Designing a minibinder against a putative bacterial thymidylate synthase

The target was a putative thymidylate synthase from bacteria, possibly just one domain of the protein. Its site combined an exposed N-terminal strand, the loop after it, and a largely hydrophobic surface formed by neighbouring helices.

Target sequence: MEVLGLSLEVASPSSDDQIVSEKGDRYVIERMLKKFSKGVEMEDRPFTYGQLIYDMNGIDQFDWMVGRLRNKSETKSAAISLLVPGLNQANLPCLCVVDSKIRNGKLNLQFFFRSQNVFGRQYANLVAIARLQEKLAASVGCDIGILKGYIASAHIYEYDLEEARSLVEGRPLNIVDRYYSNGPASVRISS

Starting binder, 63 residues: ERFEFRDADGRLRLTVTVEDAEPDPDLDEQIVVMVLFNGFVVLLEQDRDGRLSPLDATEADLR

Predicted structure:
């Protein structure tokens, strides 16, 4: 099933979100946090988000955003691209743009996904993006605002529906084997 | 269509907006959206006519 155009607005984002800690697959969350980390490479993709954020052709885009926001808190320009044009390989990044705005002393973050598996990946994406927002706010010295964004193609597969329904009863997700070939041991992080 | 989710004090915590969800005339009551974040488990079902309804989401409040 697919939704063309899903928007989310989260009033109080946190990387330590209780419902995600309780019900999400821990290994999926840990892998996503690593995927956003500086200096991490992964064998199954040309780039991690960490590589794109902290070292896109030698440019530290995170540090650049911090500098823009510190120099002019109400800047309209503090946005970064994670999309690399013209690539033809599999596993291209789904998160394309991150934009930050400080208004009324709070750092708001916006995102754009070209696509997202809302069952298998979204909660981990949101935790990792919330952590990025926390780091930006701390580096600039302001409070956390809202987290919001747009998913152009939001999808969930039929074979995941039963487990999605079971979340209401408090059973945590156990999906790492479906989303990573050899389970948790197949995740290779060279750092 | 816009769905609002509030905590026990009535504060708005999560807003979910669906723009274009093409129904499948051969399928009914299919989950098309899941959000697990900010204290909520949100599941949205779509019927064969394209109507969206939330499943028994704890603390869900539709506006």
């Amino acid at each position: 099933m697919e939704v063309l155009g899903l928007s989310l607005e989260v009033a109080s984002p946190s990387s330590d979100d209780q419902i995600v800690s309780e019900k999400g697959d821990r290994y999926v969350i840990e892998r996503m946090l690593k995927k956003f980390s500086k200096g991490v490479e992964m064998e199954d993709r040309p780039f991690t988000y960490g590589q794109l954020i902290y070292d896109m052709n030698g440019i530290d885009q995170f540090d650049w955003m911090v500098g823009r926001l510190r120099n002019k808190s109400e800047t309209k320009s503090a946005a970064i691209s994670l999309l690399v044009p013209g690539l033809n390989q599999a596993n291209l990044p789904c998160l394309c743009v991150v934009d930050s705005k400080i208004r009324n002393g709070k750092l708001n973050l916006q995102f754009f996904f070209r696509s997202q598996n809302v069952f298998g990946r979204q909660y981990a994406n949101l935790v990792a993006i919330a952590r990025l927002q926390e780091k930006l706010a701390a580096s600039v010295g302001c409070d956390i605002g809202i987290l919001k964004g747009y998913i152009a193609s939001a999808h969930i597969y039929e074979y995941d529906l039963e487990e999605a329904r079971s979340l209401v009863e408090g059973r945590p997700l156990n999906i790492v084997d479906r989303y990573y070939s050899n389970g948790p041991a197949s995740v290779r992080i060279s750092s | 269509e816009r769905f609002e989710f509030r905590d026990a004090d009535g504060r708005l915590r999560l807003t979910v907006t669906v723009e274009d969800a093409e129904p499948d005339p051969d399928l009914d009551e299919q989950i098309v959206v899941m959000v697990l974040f900010n204290g909520f488990v949100v599941l949205l079902e779509q019927d064969r006519d394209g109507r969206l309804s939330p499943l028994d989401a704890t603390e869900a409040d539709l506006r």

The binder's second strand and the following loop, from R13 to D20, paired through backbone hydrogen bonds with target residues from L4 to A11. Its third and fourth strands lay against the helices, with F37 among target V10, P13, V20, L126 and V127, and E45 salt-bridged to target R165. Each step made one or more replacements in the binder, starting from the running best. All structures and effects on binding were computed, not measured, and may be mistaken.

1. E59A replaced a binder loop glutamate that had no stable contact with the target. Predicted binding was essentially unchanged, and the starting design remained the running best. The alanine made no lasting contact either, which probably explains the indifference.

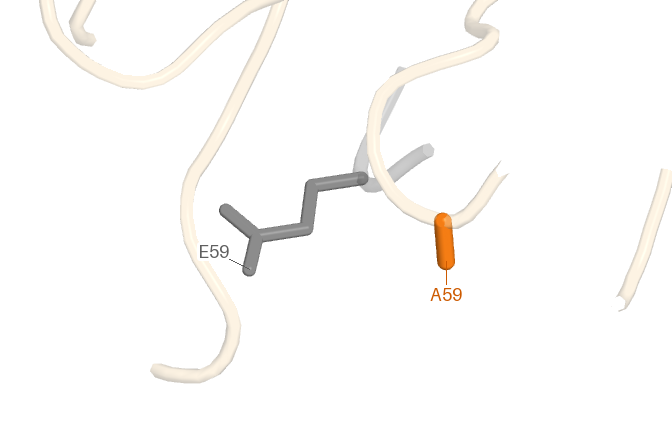
E59A, with the old binder overlaid on the new pose and no target residue near enough to draw; close-ups show old side chains in gray, new ones in orange and target residues in blue. Each close-up shows one of several predicted models, with close polar atoms joined by dashes; the text goes by what most predictions agree on, which may be fewer bonds.

2. Q30Y, L36W and F37M changed the third strand together. Q30 had touched target M1, L36 had lain against I19, K23 and Y123, and F37 had filled the hydrophobic patch around V10 and L126. The combination was predicted to be deleterious and was dropped. Y30 still met target M1, W36 exchanged I19 for G24, F119 and L167, and M37 lost V20. Tryptophan may have been too bulky, or methionine a poor substitute for the aromatic ring, but the effects could not be separated.

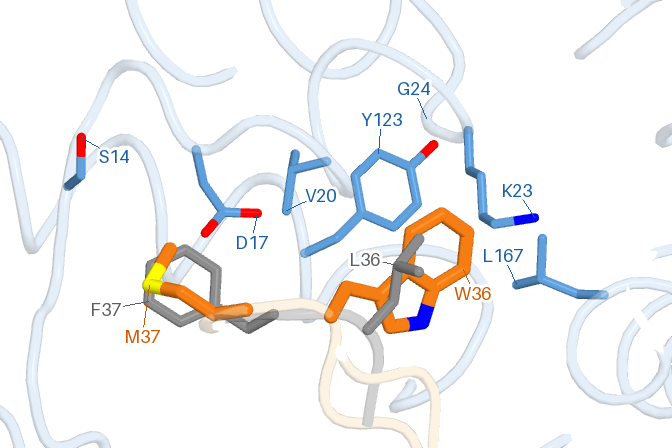
F37M and L36W, with target residues including D17, V20, K23, Y123 and L167.

3. F40W enlarged a fourth-strand residue that only grazed target I19. By the model, this variant was less likely to bind, and it was set aside. The tryptophan reached I19 no better, while a backbone hydrogen bond from binder E29 to target R165 disappeared. The local contacts offered no clear explanation.

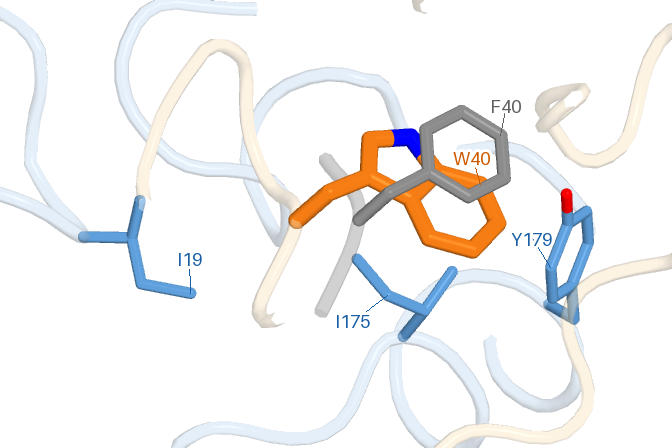
F40W, with target I19, I175 and Y179.

4. T15I, L36M and L55R came together. T15 had paired with target E9 through the backbone, L36 had contacted I19, K23 and Y123, and L55 had just brushed R165. Predicted binding improved, and this design became the running best. I15 kept the backbone pairing and added packing against target E9, M36 retained the leucine's partners, and R55 rested on V168. The pose also shifted, and binder N38 gained a hydrogen bond to the backbone of target A11. The extra packing may have helped, though no single replacement could take the credit.

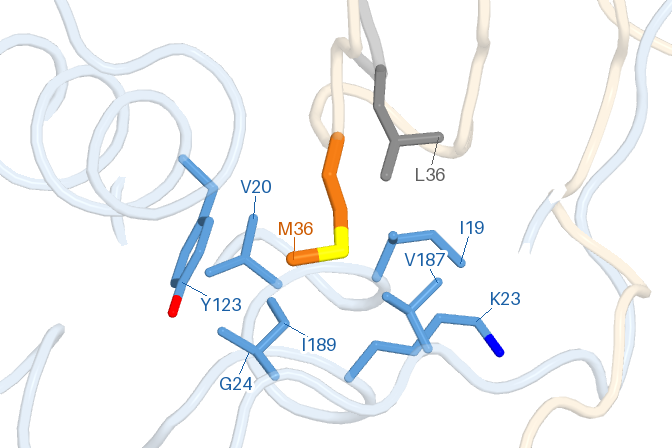
L36M, with target residues including I19, V20, K23 and Y123.

5. V32E put a charge in the third strand, where valine had packed against target M1 and V3. The replacement was predicted to be deleterious, so valine stayed. The glutamate kept M1 but lost V3. A carboxylate was probably a poor match for these nonpolar side chains, and glutamate also favors strand conformations less than valine does.

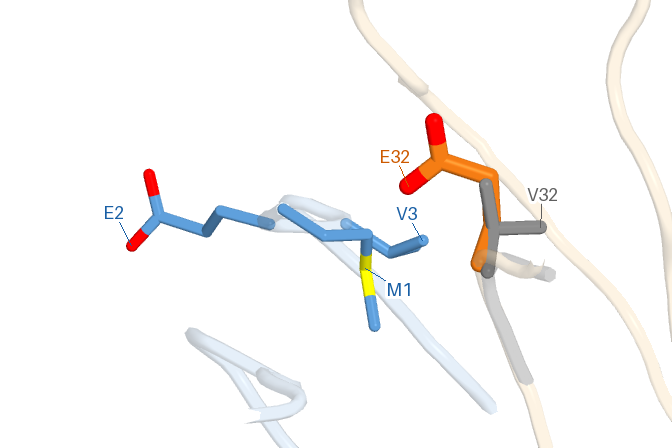
V32E, with target M1, E2 and V3.

6. E59A was tried on the current background, where the glutamate still had no stable partner. It was predicted to be neutral and was not kept. The alanine now skimmed target Q18 and I19, apparently too lightly to matter. Elsewhere some packing was gained, while binder R55 left target V168.

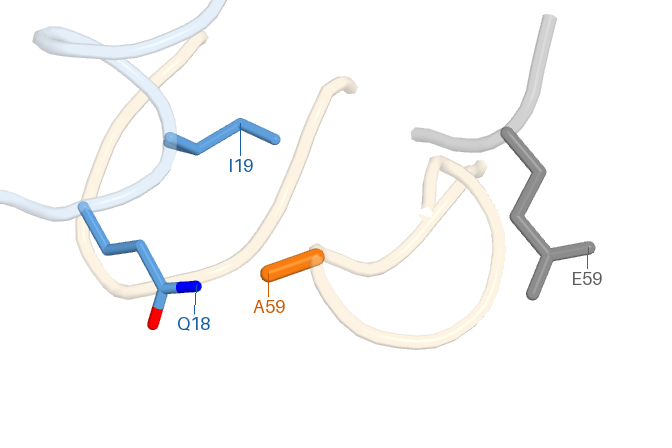
E59A, with the old binder overlaid on the new pose, beside target Q18 and I19.

7. Q30E, N38Q and R63T were combined. Q30 had touched target M1, and R63 had no steady partner. N38 had packed against target V10 and S12, with hydrogen bonds to A11, S12 and D17. Predicted binding was reduced, and all three were discarded. E30 gained a salt bridge to target R165, Q38 lost the bond to A11, and T63 stayed out of contact. The longer amide may have fitted the target loop poorly, but it was not tested alone.

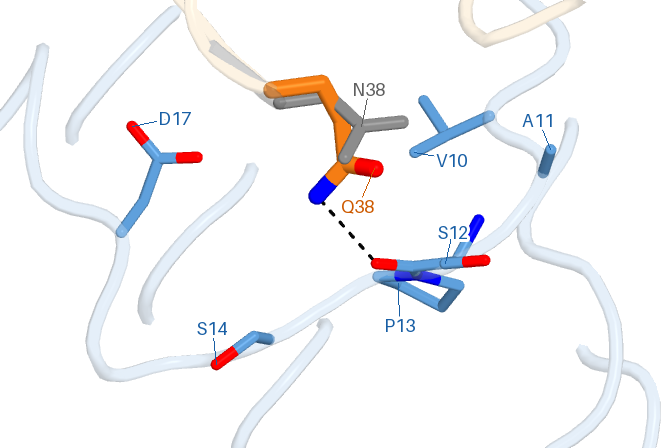
N38Q, with target V10, A11, S12, P13, S14 and D17.

8. V41I added a methyl group to a fourth-strand valine lying against target I19 and K23. Predicted binding stayed about the same, and the running best stood. Isoleucine kept both partners and also reached target L167, suggesting room for a slightly larger side chain but little reward for it.

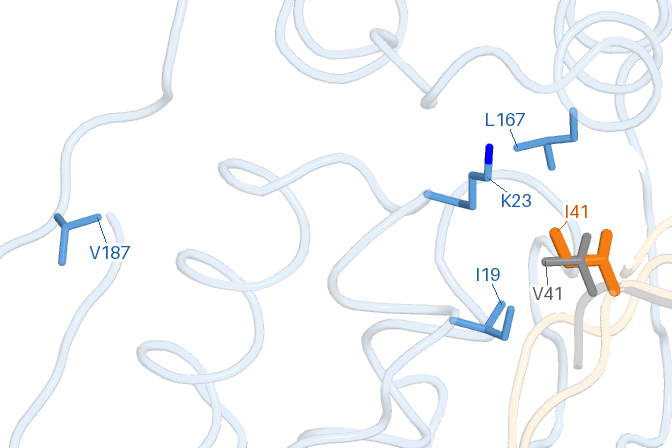
V41I, with target I19, K23, L167 and V187.

9. N38G removed the loop side chain that packed against target V10 and S12 and hydrogen-bonded to the backbone of A11 and S12. The model made this variant more likely to bind, and it became the running best. Glycine gave up those contacts but kept the backbone hydrogen bond to target D17. As the pose shifted, binder G39 also bonded to D17, R13 bonded to target S12, and T58 settled on target I19, although F37 lost V20. Glycine's conformational freedom probably let the turn present its backbone to D17 more favorably.

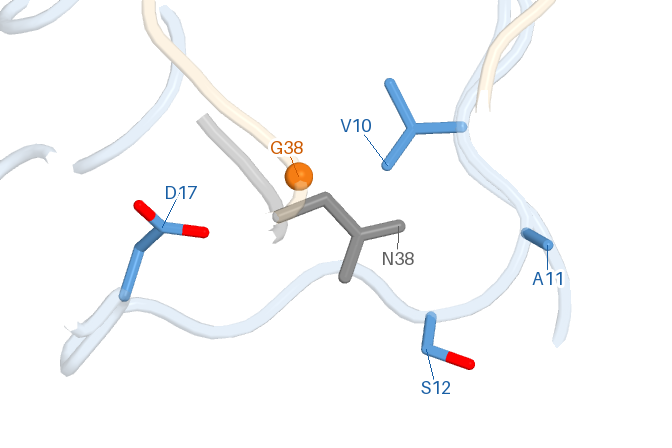
N38G, with target V10, A11, S12 and D17.

10. L43M changed a fourth-strand leucine that lightly touched target A164 and V168. The predicted effect was neutral, and leucine was retained. Methionine packed against target L167 and V168, but binder M34 lost its own contact with L167. The two methionines may simply have traded the same surface.

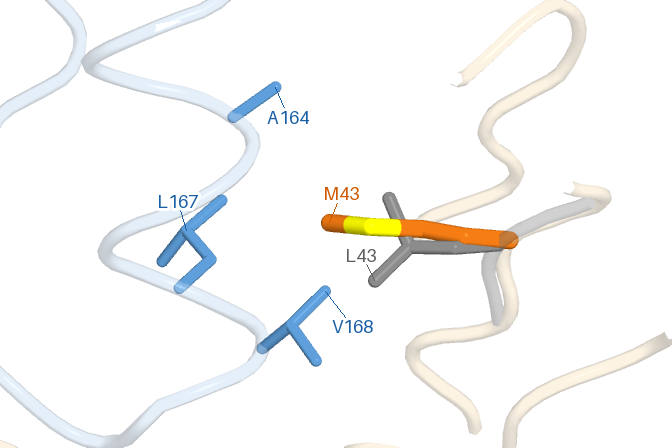
L43M, with target A164, L167 and V168.

11. E4R, I15T and G38D were made together. E4 had no stable contact, I15 paired with and packed against target E9, and G38 bonded through its backbone to target D17. Predicted binding fell, and the set was rejected. R4 only grazed target V176 and Y179, and T15 lost the packing on E9. D38 recovered the asparagine's old contacts but placed a negative charge near target D17, and the bonds gained by binder G39 and R13 vanished. Repulsion and a less flexible turn were plausible causes, though the other replacements may have contributed.

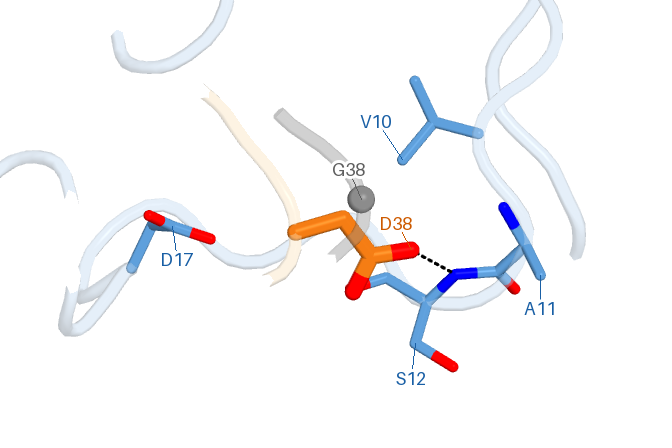
G38D, with target V10, A11, S12 and D17.

12. E59A was now made in the design carrying G38, where the glutamate again lacked a steady contact. The replacement was predicted to be beneficial and was carried into the running best. Alanine packed against target Q18, and binder V41 gained target I19 and V168 while losing K23. The shift in step 9 may have brought this loop close enough to the helix for a small, uncharged residue to be useful, which would explain the earlier neutral results.

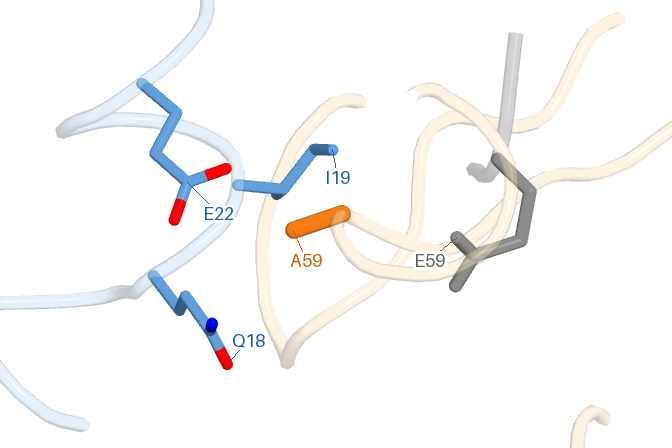
E59A, with the old binder overlaid on the new pose, beside target Q18, I19 and E22.

13. E45V replaced the fourth-strand glutamate that formed a salt bridge with target R165. This variant was less likely to bind, by the model, and glutamate stayed. Valine packed against target V168, but the pose shifted, pulling binder I31 off target L161 and binder M34 off target L167. The salt bridge had probably helped to position this end of the sheet, and the new nonpolar contacts did not appear to compensate.

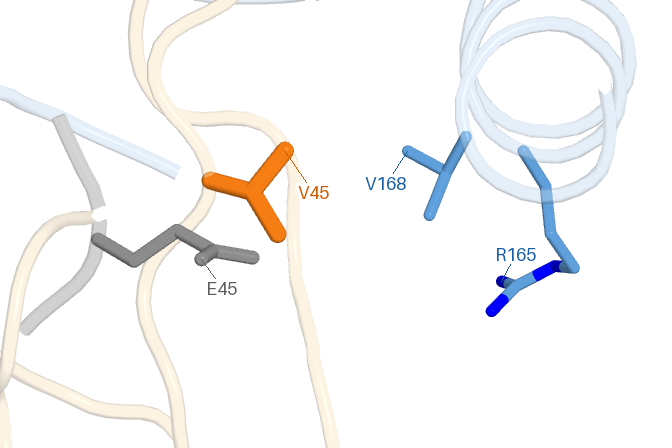
E45V, with target R165 and V168.

14. L27A shortened a loop leucine with no lasting target contact. Predicted binding was effectively unchanged, and the replacement was not adopted. Alanine also stayed clear of the target, consistent with a position outside the interface.

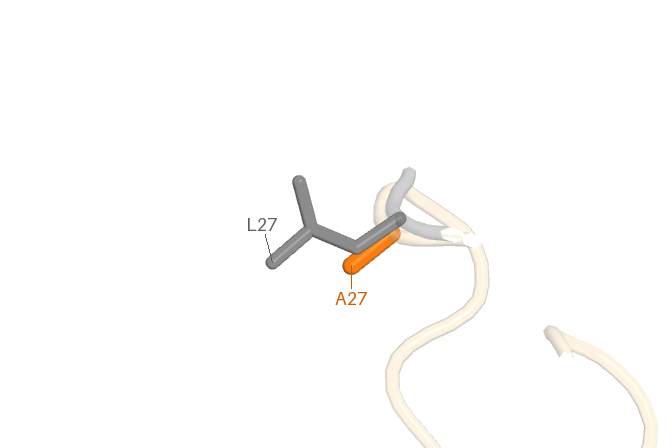
L27A, with no target residue near enough to draw.

15. Q30E was made alone, at the glutamine resting on target M1. Predicted binding was reduced, so glutamine remained. As in step 7, the glutamate kept M1 and formed a salt bridge to target R165. However, binder I31, V41 and L43 lost their packing on target L161, V168 and A164, respectively. With binder E45 already engaging R165, a second acid may have added little while disturbing the fit along that helix.

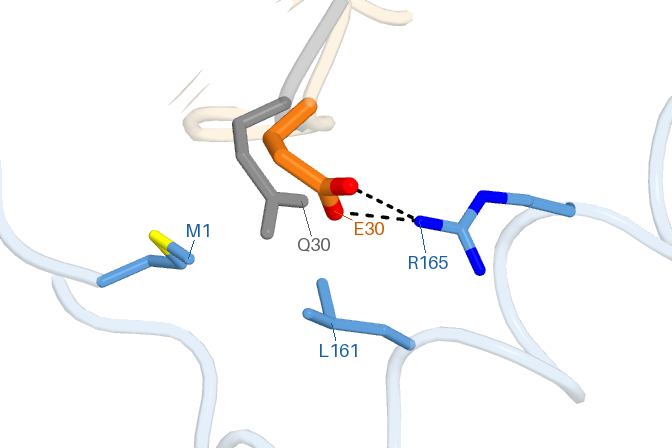
Q30E, with target M1, L161 and R165.

16. S53T added a methyl group to a fifth-strand serine that made no steady contact with the target. The model rated it neutral for binding, and the running best was unaltered. Threonine found no partner either, so there was presumably little to gain or lose.

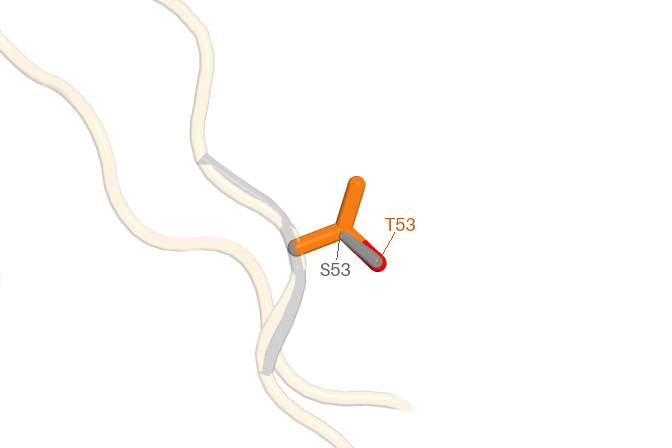
S53T, with no target residue near enough to draw.

The best design overall came from step 12 and carried T15I, L36M, N38G, L55R and E59A. Its predicted binding was far better than that of the start, and its interface was modelled with confidence.

Final binder: ERFEFRDADGRLRLIVTVEDAEPDPDLDEQIVVMVMFGGFVVLLEQDRDGRLSPRDATAADLR

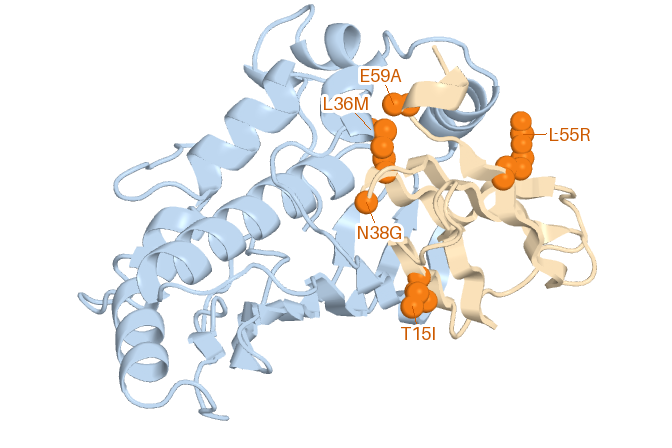
The whole final complex, with the target in pale blue, the binder in pale orange and side chains that differ from the start as orange spheres.

The predictions favored a binder that paired with the target's exposed strand and laid nonpolar side chains against the surface beside it. Binder positions 13, 15, 17, 19 and 20 supplied the backbone pairing. I31, V32, V33, M34, M36, F37, V41 and L43 formed the hydrophobic face, with V32 on target V3 and F37 against target V10, P13, L126 and V127. Positions 41 and 43 tolerated modest aliphatic changes. I15, M36 and R55 were favored only as a group, and R55 ended up near the like charge of target R165, so its own value was uncertain.

Around that face, the model preferred glycine at binder position 38, with the turn's backbone bonded to target D17, and glutamate at 45, paired with target R165. Once the glycine was present, it also preferred alanine at 59, against target Q18. The predictions argued against glutamate at 30 or 32, tryptophan at 40, and exchanging the salt bridge at 45 for a valine. Less directly, they disfavored aspartate or glutamine at 38 and the pairing of tryptophan at 36 with methionine at 37, all tested only alongside other changes.